The surface covered by the binder was a mostly helical face of the target, protein DOUBLE-STRAND BREAK FORMATION-like isoform X2 from lamiids, where hydrophobic patches lay among charged side chains.

Target sequence, possibly a single domain: MSNEVSRQISLFSTQMQNRIFGDGTIAILESLLASKDVKSSLEIRSALKEFMRHESLSIIREITEKSVENKLLIADFLIRAFVLIGDVESCLALRYEALLLRDEKASSDTRLEVSYHEWLTLAEQLFDNGFYSAATKTCERALLCIQMDNGICTEDDDCFNCEHAFENIKRLKDAAIILAASQTGTNRGSGK

Starting minibinder, 88 residues: MKNVYYYPAEVKFGLSESAIYFLQNQDGEDTIVYLQFVFALFFSEDKKYSKEEIKEKLKEFEKYLKNELKFDDKRTKKIIKSLRIILL

Predicted complex (target, then binder):
């Protein structure tokens, strides 16, 4: 491990310890992950992943009493970091909770309302990564959002688009249910 | 930032027993479910819960894992055990 990589690791860790949730901290992480020493070392990448999970837990415990706006800004930072390190599980878990927080607080601030598109995008990401039970639950959120959003359209064009969106989400949900049930490996092993 | 660069070569991110328990949940979906509960407990709420309140939420979460996600007993108990170690 080069001295420059060690310096960048120390710099990133210090930025996180000081709770500096800005583009500068992200840029350090990007530079660190671009180095050949880090790309070629499963140990370093695994340690970064574990560090970020541990730090995200500490951070989340510290922000319980902060405003919704501040929580969402910090969540956005953490999600960006998880994307860079390839921690798909942490990224998608936090995206789900950020949407839930917005949905729970939307009655007091309409700017926080969650569209069915946002739920559907997350459901597709969960599905594409093989997280079928989570995708199913997220599809249910999207369907509820269409129904609660008064998705019964009074105009033909809006009604047509709502029907297509509803049917598309139902197909995704049904596919996720089937794939979750078939996780015994029977479909995978047939080509032996 | 007085301690910046003090131990650059030894920063292996200080793995704790908590980090080791995160490694035990390397099954992709179990990890999502695990992290969602932890994030919901602290991120989405306006107050910090007592240990007794967390125990009650864990009992409800165990039912959710079994009844809504259809996880079997072994999978459910592994997730709940990991959460108890981190949170209690």
């Amino acid at each position: 491990m080069s001295n420059e990589v060690s310096r960048q690791i120390s710099l990133f860790s210090t930025q996180m310890q000081n709770r500096i949730f800005g583009d500068g901290t992200i840029a350090i992480l990007e530079s660190l992950l671009a180095s050949k020493d880090v790309k070629s070392s499963l140990e370093i990448r695994s340690a970064l992943k574990e560090f970020m999970r541990h730090e995200s837990l500490s951070i989340i415990r510290e922000i319980t009493e902060k405003s919704v706006e501040n929580k969402l800004l910090i969540a956005d930072f953490l999600i960006r970091a998880f994307v860079l390190i390839g921690d798909v599980e942490s990224c998608l878990a936090l995206r789900y909770e950020a949407l839930l927080l917005r949905d729970e607080k939307a009655s007091s601030d309409t700017r926080l309302e969650v569209s069915y598109h946002e739920w559907l995008t997350l459901a597709e990401q969960l599905f594409d990564n093989g997280f079928y039970s989570a995708a199913t639950k997220t599809c249910e959120r999207a369907l509820l959002c269409i129904q609660m959003d008064n998705g019964i359209c009074t105009e033909d064009d809006d009604c047509f688009n709502c029907e297509h969106a509803f049917e598309n989400i139902k197909r995704l949900k049904d596919a996720a249910i089937i794939l979750a049930a078939s996780q015994t490996g029977t479909n995978r092993g047939s080509g032996k | 930032m007085k301690n910046v660069y003090y131990y650059p070569a030894e920063v292996k991110f200080g793995l704790s027993e908590s980090a080791i328990y995160f490694l035990q949940n390397q099954d992709g979906e179990d990890t999502i479910v695990y992290l969602q509960f932890v994030f919901a407990l602290f991120f989405s709420e306006d107050k910090k819960y007592s240990k007794e309140e967390i125990k009650e939420k864990l009992k409800e979460f165990e039912k959710y894992l079994k009844n809504e996600l259809k996880f079997d007993d072994k999978r459910t108990k592994k997730i709940i055990k990991s959460l108890r170690i981190i949170l209690l």

All structures and effects on binding were computed, not measured. Each design was made from the incumbent, the best design up to that point.

## Design 1: F13N+F43L

With F13N+F43L installed, the design was predicted to be a superior binder, and it became the incumbent. In the binder's first helix, Phe13 had rested against target Ile9, Ala47, Leu48 and Phe51, whereas asparagine found no lasting partner. In the third helix, Leu43 kept the backbone hydrogen bond to target Lys71 and contact with Glu97 and Leu101, but covered less than phenylalanine had. The binder shifted, bringing its Gln24 against target Glu50. The contacts, mostly losses, did not explain the gain.

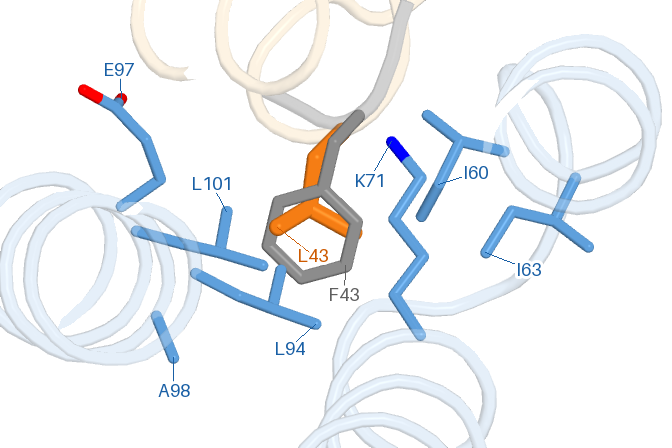
F43L, with the old side chain gray, the new one orange, and target residues including Ile60, Lys71, Glu97 and Leu101 blue. Here and below, any dashes link polar atoms that lie close in one sampled model; a bond that most other predictions lack is treated as absent in the text.

## Design 2: D27S+Y64W

The D27S+Y64W mutant was expected to bind less avidly than the incumbent and was dropped. Binder loop residue Asp27 had formed salt bridges with target Lys49 and Arg53, despite the like charge of nearby Glu89, and serine lost both. Binder Trp64 lay against target Lys137, as tyrosine had. The missing salt bridges were the likelier cause, though neither edit was tried alone.

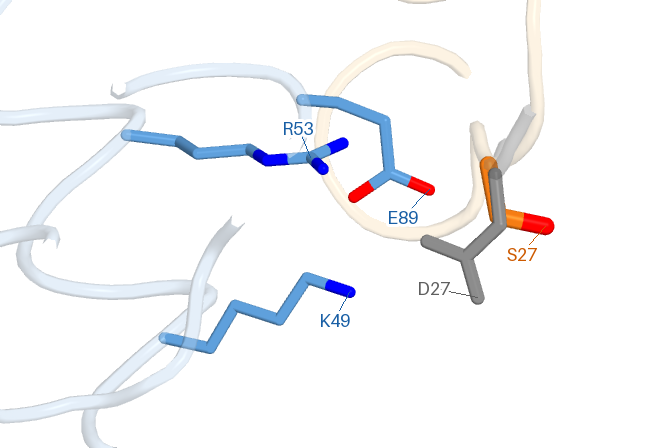
D27S with target Lys49, Arg53 and Glu89.

## Design 3: E29L+E45L

Had E29L+E45L been adopted, the target would have been held far more weakly, by prediction. At the start of the binder's third helix, Glu29 had hydrogen-bonded to the backbone of target Tyr132, Ser133 and Ala134. Leucine's side chain cannot do so, and it only grazed target Phe131 and Gln183. The binder moved, and its Asp27 lost the salt bridge to target Lys49. Binder loop position 45 kept its backbone bond to target Lys71, so suspicion fell mainly on E29L.

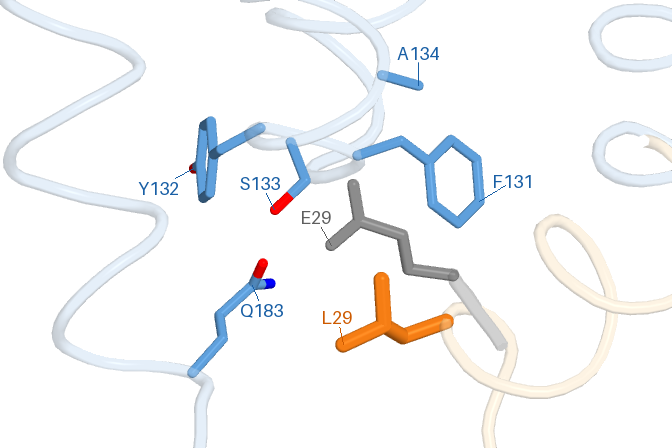
E29L with target Phe131, Tyr132, Ser133, Ala134 and Gln183.

## Design 4: A40K

With A40K installed, the design was modelled as a far inferior binder and was discarded. Ala40, in the binder's third helix, had only brushed target Glu97. Lysine might have paired with that acid, but the variant could not be placed reliably on the target. The position may have had too little room for a long side chain.

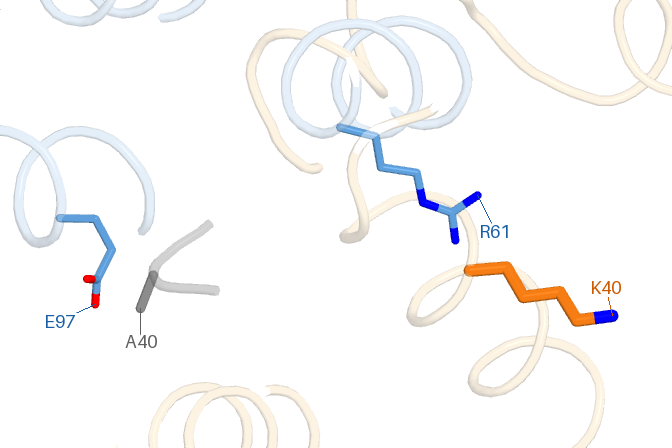
A40K laid onto the incumbent's pose, with target Arg61 and Glu97.

## Design 5: V38I+A40V

The V38I+A40V mutant was predicted to bind far less avidly than the incumbent, which stayed. Both edits enlarged side chains on the binder's third helix. Ile38 met target Leu57 more loosely than valine had, and binder Val40 only skimmed target Glu97 and Leu100. New contacts elsewhere, including a hydrogen bond from binder Ser44 to target Glu97, did not compensate. Added bulk may have disturbed the seating of the helix.

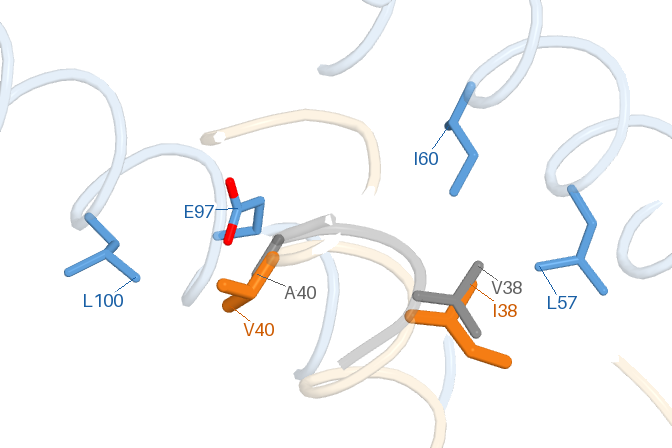
V38I+A40V with target Leu57, Ile60, Glu97 and Leu100.

## Design 6: N13R+F39K

Adopting N13R+F39K would have left a far weaker predicted hold on the target, so neither edit was kept. Binder Asn13 had no stable contact to lose, but Phe39, in the third helix, had nestled among target Ile60, Ala93, Leu94 and Glu97. No dependable complex emerged for the variant. Putting a charge into that largely hydrophobic site was the most plausible cause.

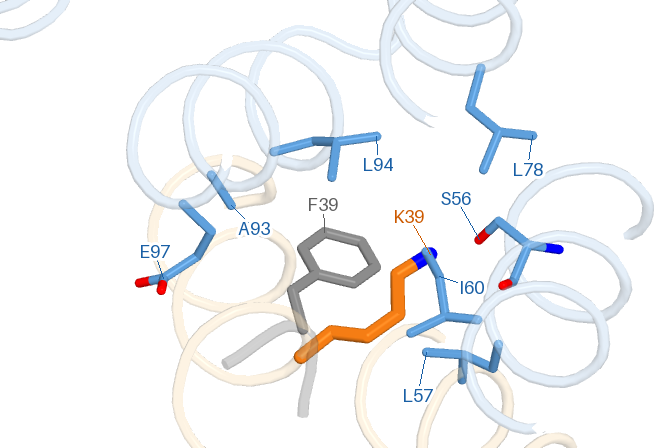
F39K laid onto the incumbent's pose, with target residues including Ile60, Ala93, Leu94 and Glu97.

## Design 7: I32F

With I32F installed, the design was computed to be a superior binder and became the incumbent. Ile32, early in the binder's third helix, had touched target Glu89, Ala93 and Phe131. Phenylalanine kept these partners and also reached Leu92, Leu126 and Ala134. This lone edit suggested that the ring filled a hydrophobic pocket that isoleucine had left partly empty.

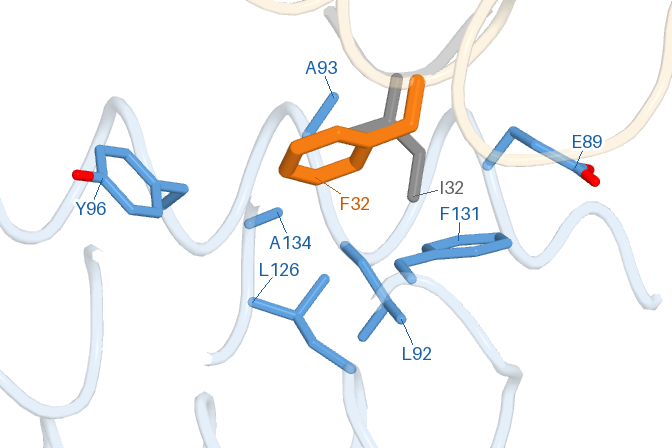
I32F with target residues including Leu92, Ala93, Leu126, Phe131 and Ala134.

## Design 8: L35F+F42Y

The L35F+F42Y mutant was expected to bind more avidly than the incumbent, and both third-helix edits were carried forward. Binder position 35 traded target Glu89 and Ser90 for Arg53, whose flat, charged group can suit an aromatic ring. Binder Tyr42 stayed against target Ile60 and Arg61, gaining a hydrogen bond to Arg61 and losing a backbone bond to Thr64. Binder Asn25 also gained hydrogen bonds to target Ser46 and Lys49. The credit could not be divided between the edits.

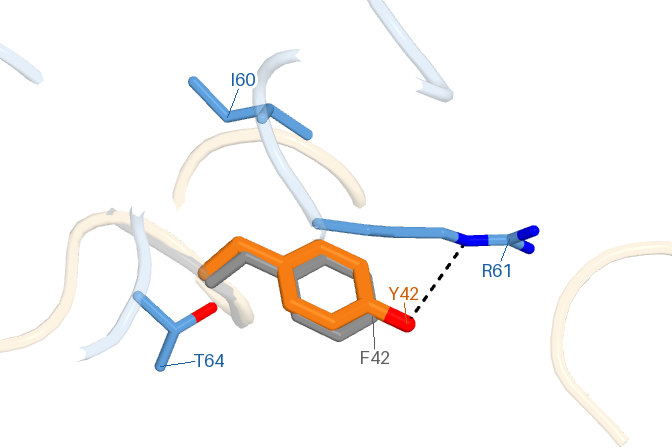
F42Y with target Ile60, Arg61 and Thr64.

## Design 9: V11S+G28P

Had V11S+G28P been adopted, the modelled hold on the target would have been weaker. Position 11, in the binder's first helix, grazed target His54 with either side chain. In the loop before the third helix, Gly28 had made a backbone hydrogen bond to target Glu89. Proline, which has no amide hydrogen, simply leaned on target Glu89 and Phe131. The binder shifted, and its Phe22 and Leu23 left target Arg53, suggesting that the loop needed glycine's bond or its flexibility.

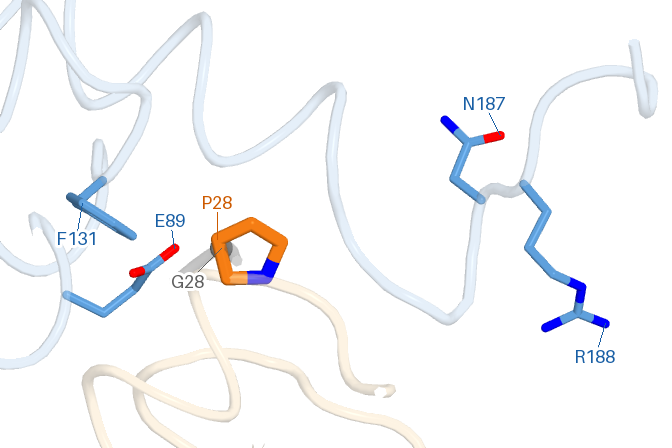
G28P with target Glu89, Phe131, Asn187 and Arg188.

## Design 10: Y64Q

With Y64Q installed, the design was predicted to be a roughly equivalent binder, and the incumbent stood. Tyr64, in the binder's fourth helix, had lain against target Lys137, which glutamine scarcely reached. That ring contact apparently contributed little.

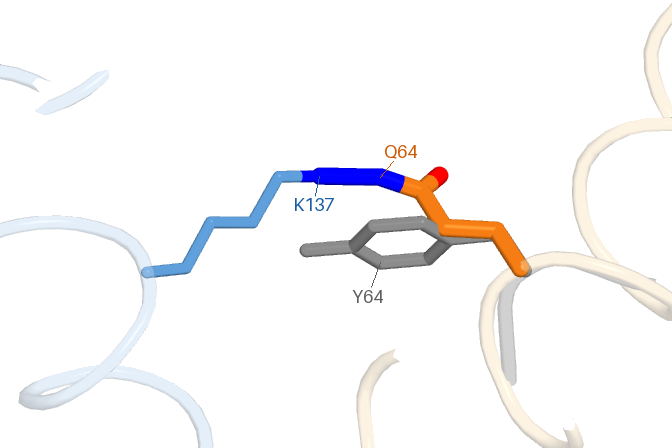
Y64Q with target Lys137.

## Design 11: T31R+D46P

The T31R+D46P mutant was computed to bind far less avidly than the incumbent and was set aside. On the binder's third helix, Arg31 kept threonine's contact with target Glu89 but brought a positive charge close to target Arg53, which lost its contacts with binder Phe22 and Leu23. Binder loop residue Asp46 had no steady partner, and proline there brushed target Thr64, Glu65 and Lys71. Repulsion was a plausible cause, although a stiffened loop could also have contributed.

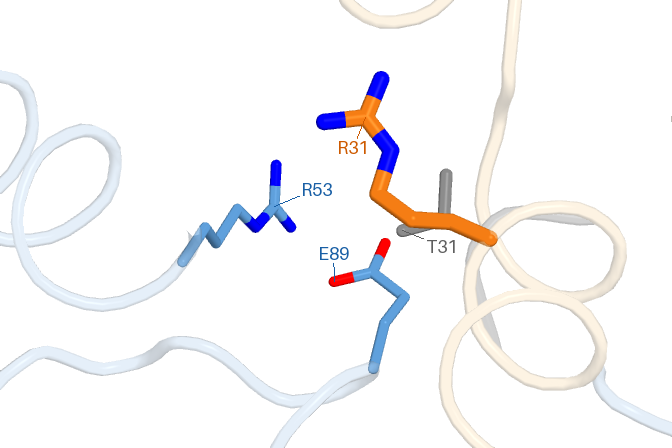
T31R with target Arg53 and Glu89.

## Design 12: E29V+F39Y

With E29V+F39Y, the target was predicted to be held more weakly, and the pair was not adopted. Binder Val29 lost the hydrogen bonds to the backbone of target Tyr132, Ser133 and Ala134. Binder Tyr39 gained one to target Ser56 but gave up contact with Phe82 and Ser90, and the pose changed. New salt bridges from binder Asp46 to target Lys71 and Lys105 were not enough to compensate. Either edit could have been responsible.

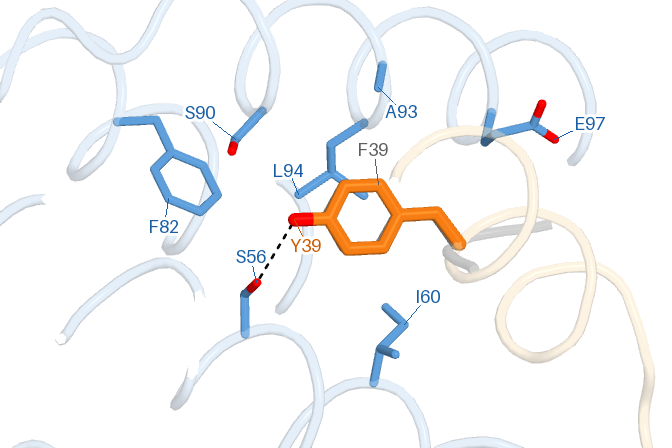
F39Y with target residues including Ser56, Ile60, Phe82 and Leu94.

## Design 13: Y42D+I86E

With Y42D+I86E installed, the design was expected to be a far inferior binder and was dropped. Binder Tyr42 had covered target Ile60 and Arg61, while Ile86, in the binder's fifth helix, had made a backbone hydrogen bond to that arginine. Two acids near an arginine might have seemed complementary, but no credible binding arrangement was found. The ring's packing may have mattered more than charge pairing.

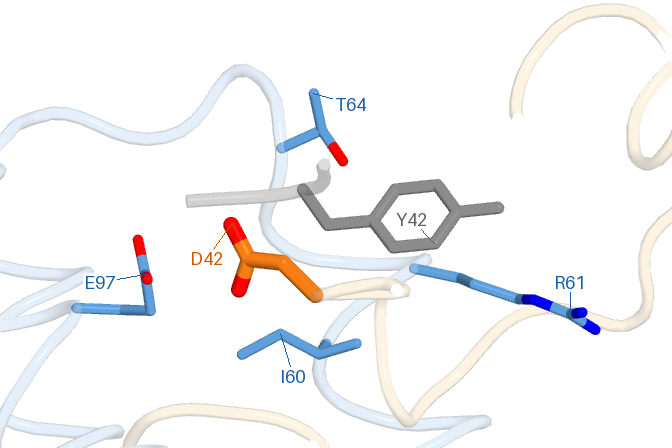
Y42D laid onto the incumbent's pose, with target Ile60, Arg61, Thr64 and Glu97.

## Design 14: Y5I

The Y5I mutant was predicted to bind about as avidly as the incumbent, which was retained. In the binder's N-terminal loop, Tyr5 had touched target Ile9, Ile44 and Ala47, whereas isoleucine touched Ile9, Leu48 and Phe51. One set of hydrophobic contacts seemed to substitute for the other.

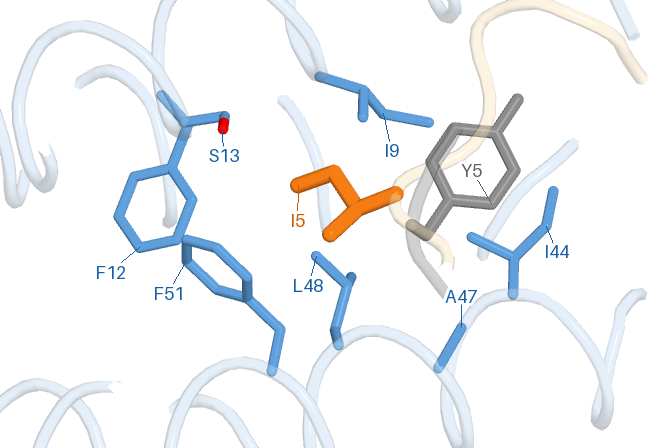
Y5I with target residues including Ile9, Ile44, Ala47, Leu48 and Phe51.

## Design 15: F35I+A40L

Had F35I+A40L been adopted, the computed hold on the target would have been far weaker. Binder Ile35 kept contact with target Arg53 and added Glu89, Ser90 and Ala93, while binder Leu40 stayed against target Glu97. However, the binder moved, its Tyr5 leaving target Ile44 and Ala47 and its Tyr7 leaving target His54. Bulk at position 40 was again a suspect, though the loss of the ring at 35 could not be excluded.

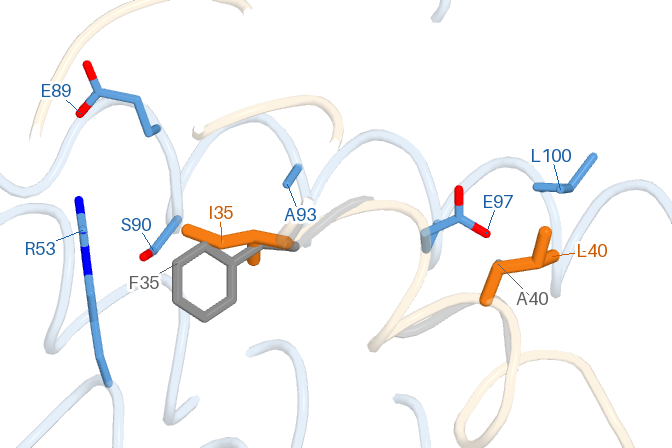
F35I+A40L with target Arg53, Glu89, Ser90, Ala93, Glu97 and Leu100.

## Design 16: M1L+E29M

With M1L+E29M installed, the design was modelled as an inferior binder and was not kept. The binder's first residue had no persistent target contact in either form. Binder Met29 still rested on target Phe131 but lost glutamate's hydrogen bonds to the neighbouring backbone, and the pose shifted. Nonpolar packing apparently could not replace those bonds.

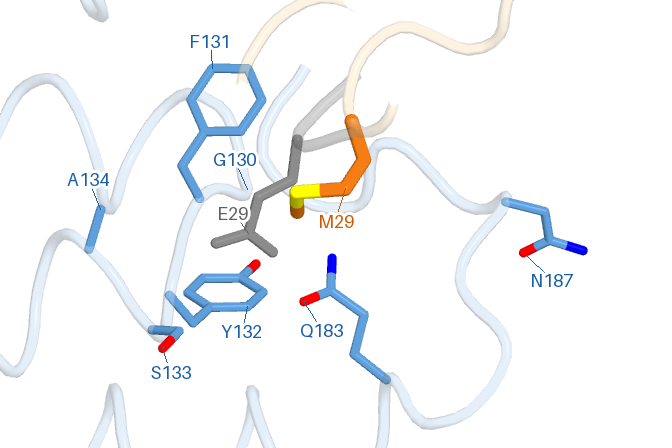
E29M with target residues including Phe131, Tyr132, Ser133 and Ala134.

## What the predictions favored

The best overall was design 8, which carried F13N+I32F+L35F+F42Y+F43L and was predicted to bind far better than the starting design.

Final sequence: MKNVYYYPAEVKNGLSESAIYFLQNQDGEDTFVYFQFVFALYLSEDKKYSKEEIKEKLKEFEKYLKNELKFDDKRTKKIIKSLRIILL

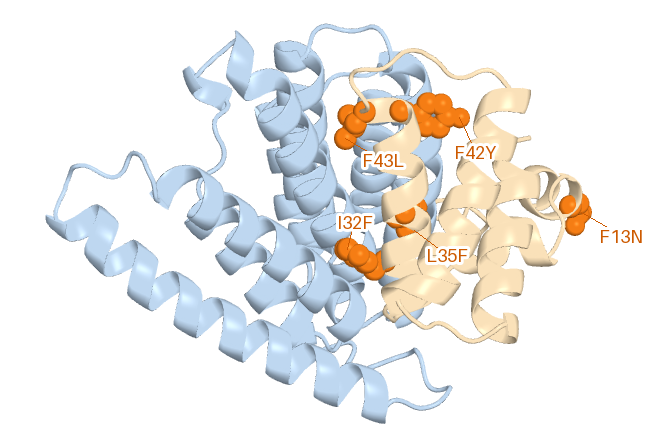
The final complex, with the target pale blue, the binder pale orange, and side chains that differ from the start as orange spheres.

The predictions favored an interface carried by the binder's third helix and its aromatic side chains. Phe32, in the pocket formed by target Leu92, Leu126 and Phe131, was the only gain traced to a single edit. Binder Phe39 occupied the site beside target Ile60 and Leu94, while binder Phe35 and Tyr42, favored as a pair, lay against target Arg53 and Arg61.

Polar contacts appeared to secure the start of that helix: binder Asp27 paired with target Lys49, binder Gly28 bonded to target Glu89, and binder Glu29 bonded to the target backbone from Tyr132 to Ala134. Every design that gave position 29 a hydrophobic side chain fared worse, though each had a second edit. Binder positions 5 and 64 each tolerated a substitution.

On the binder, the predictions argued against anything larger than alanine at 40. Less certainly, because the edits came in pairs, they also disfavored proline at 28, a positive charge at 31, and charged replacements for the rings at 39 and 42.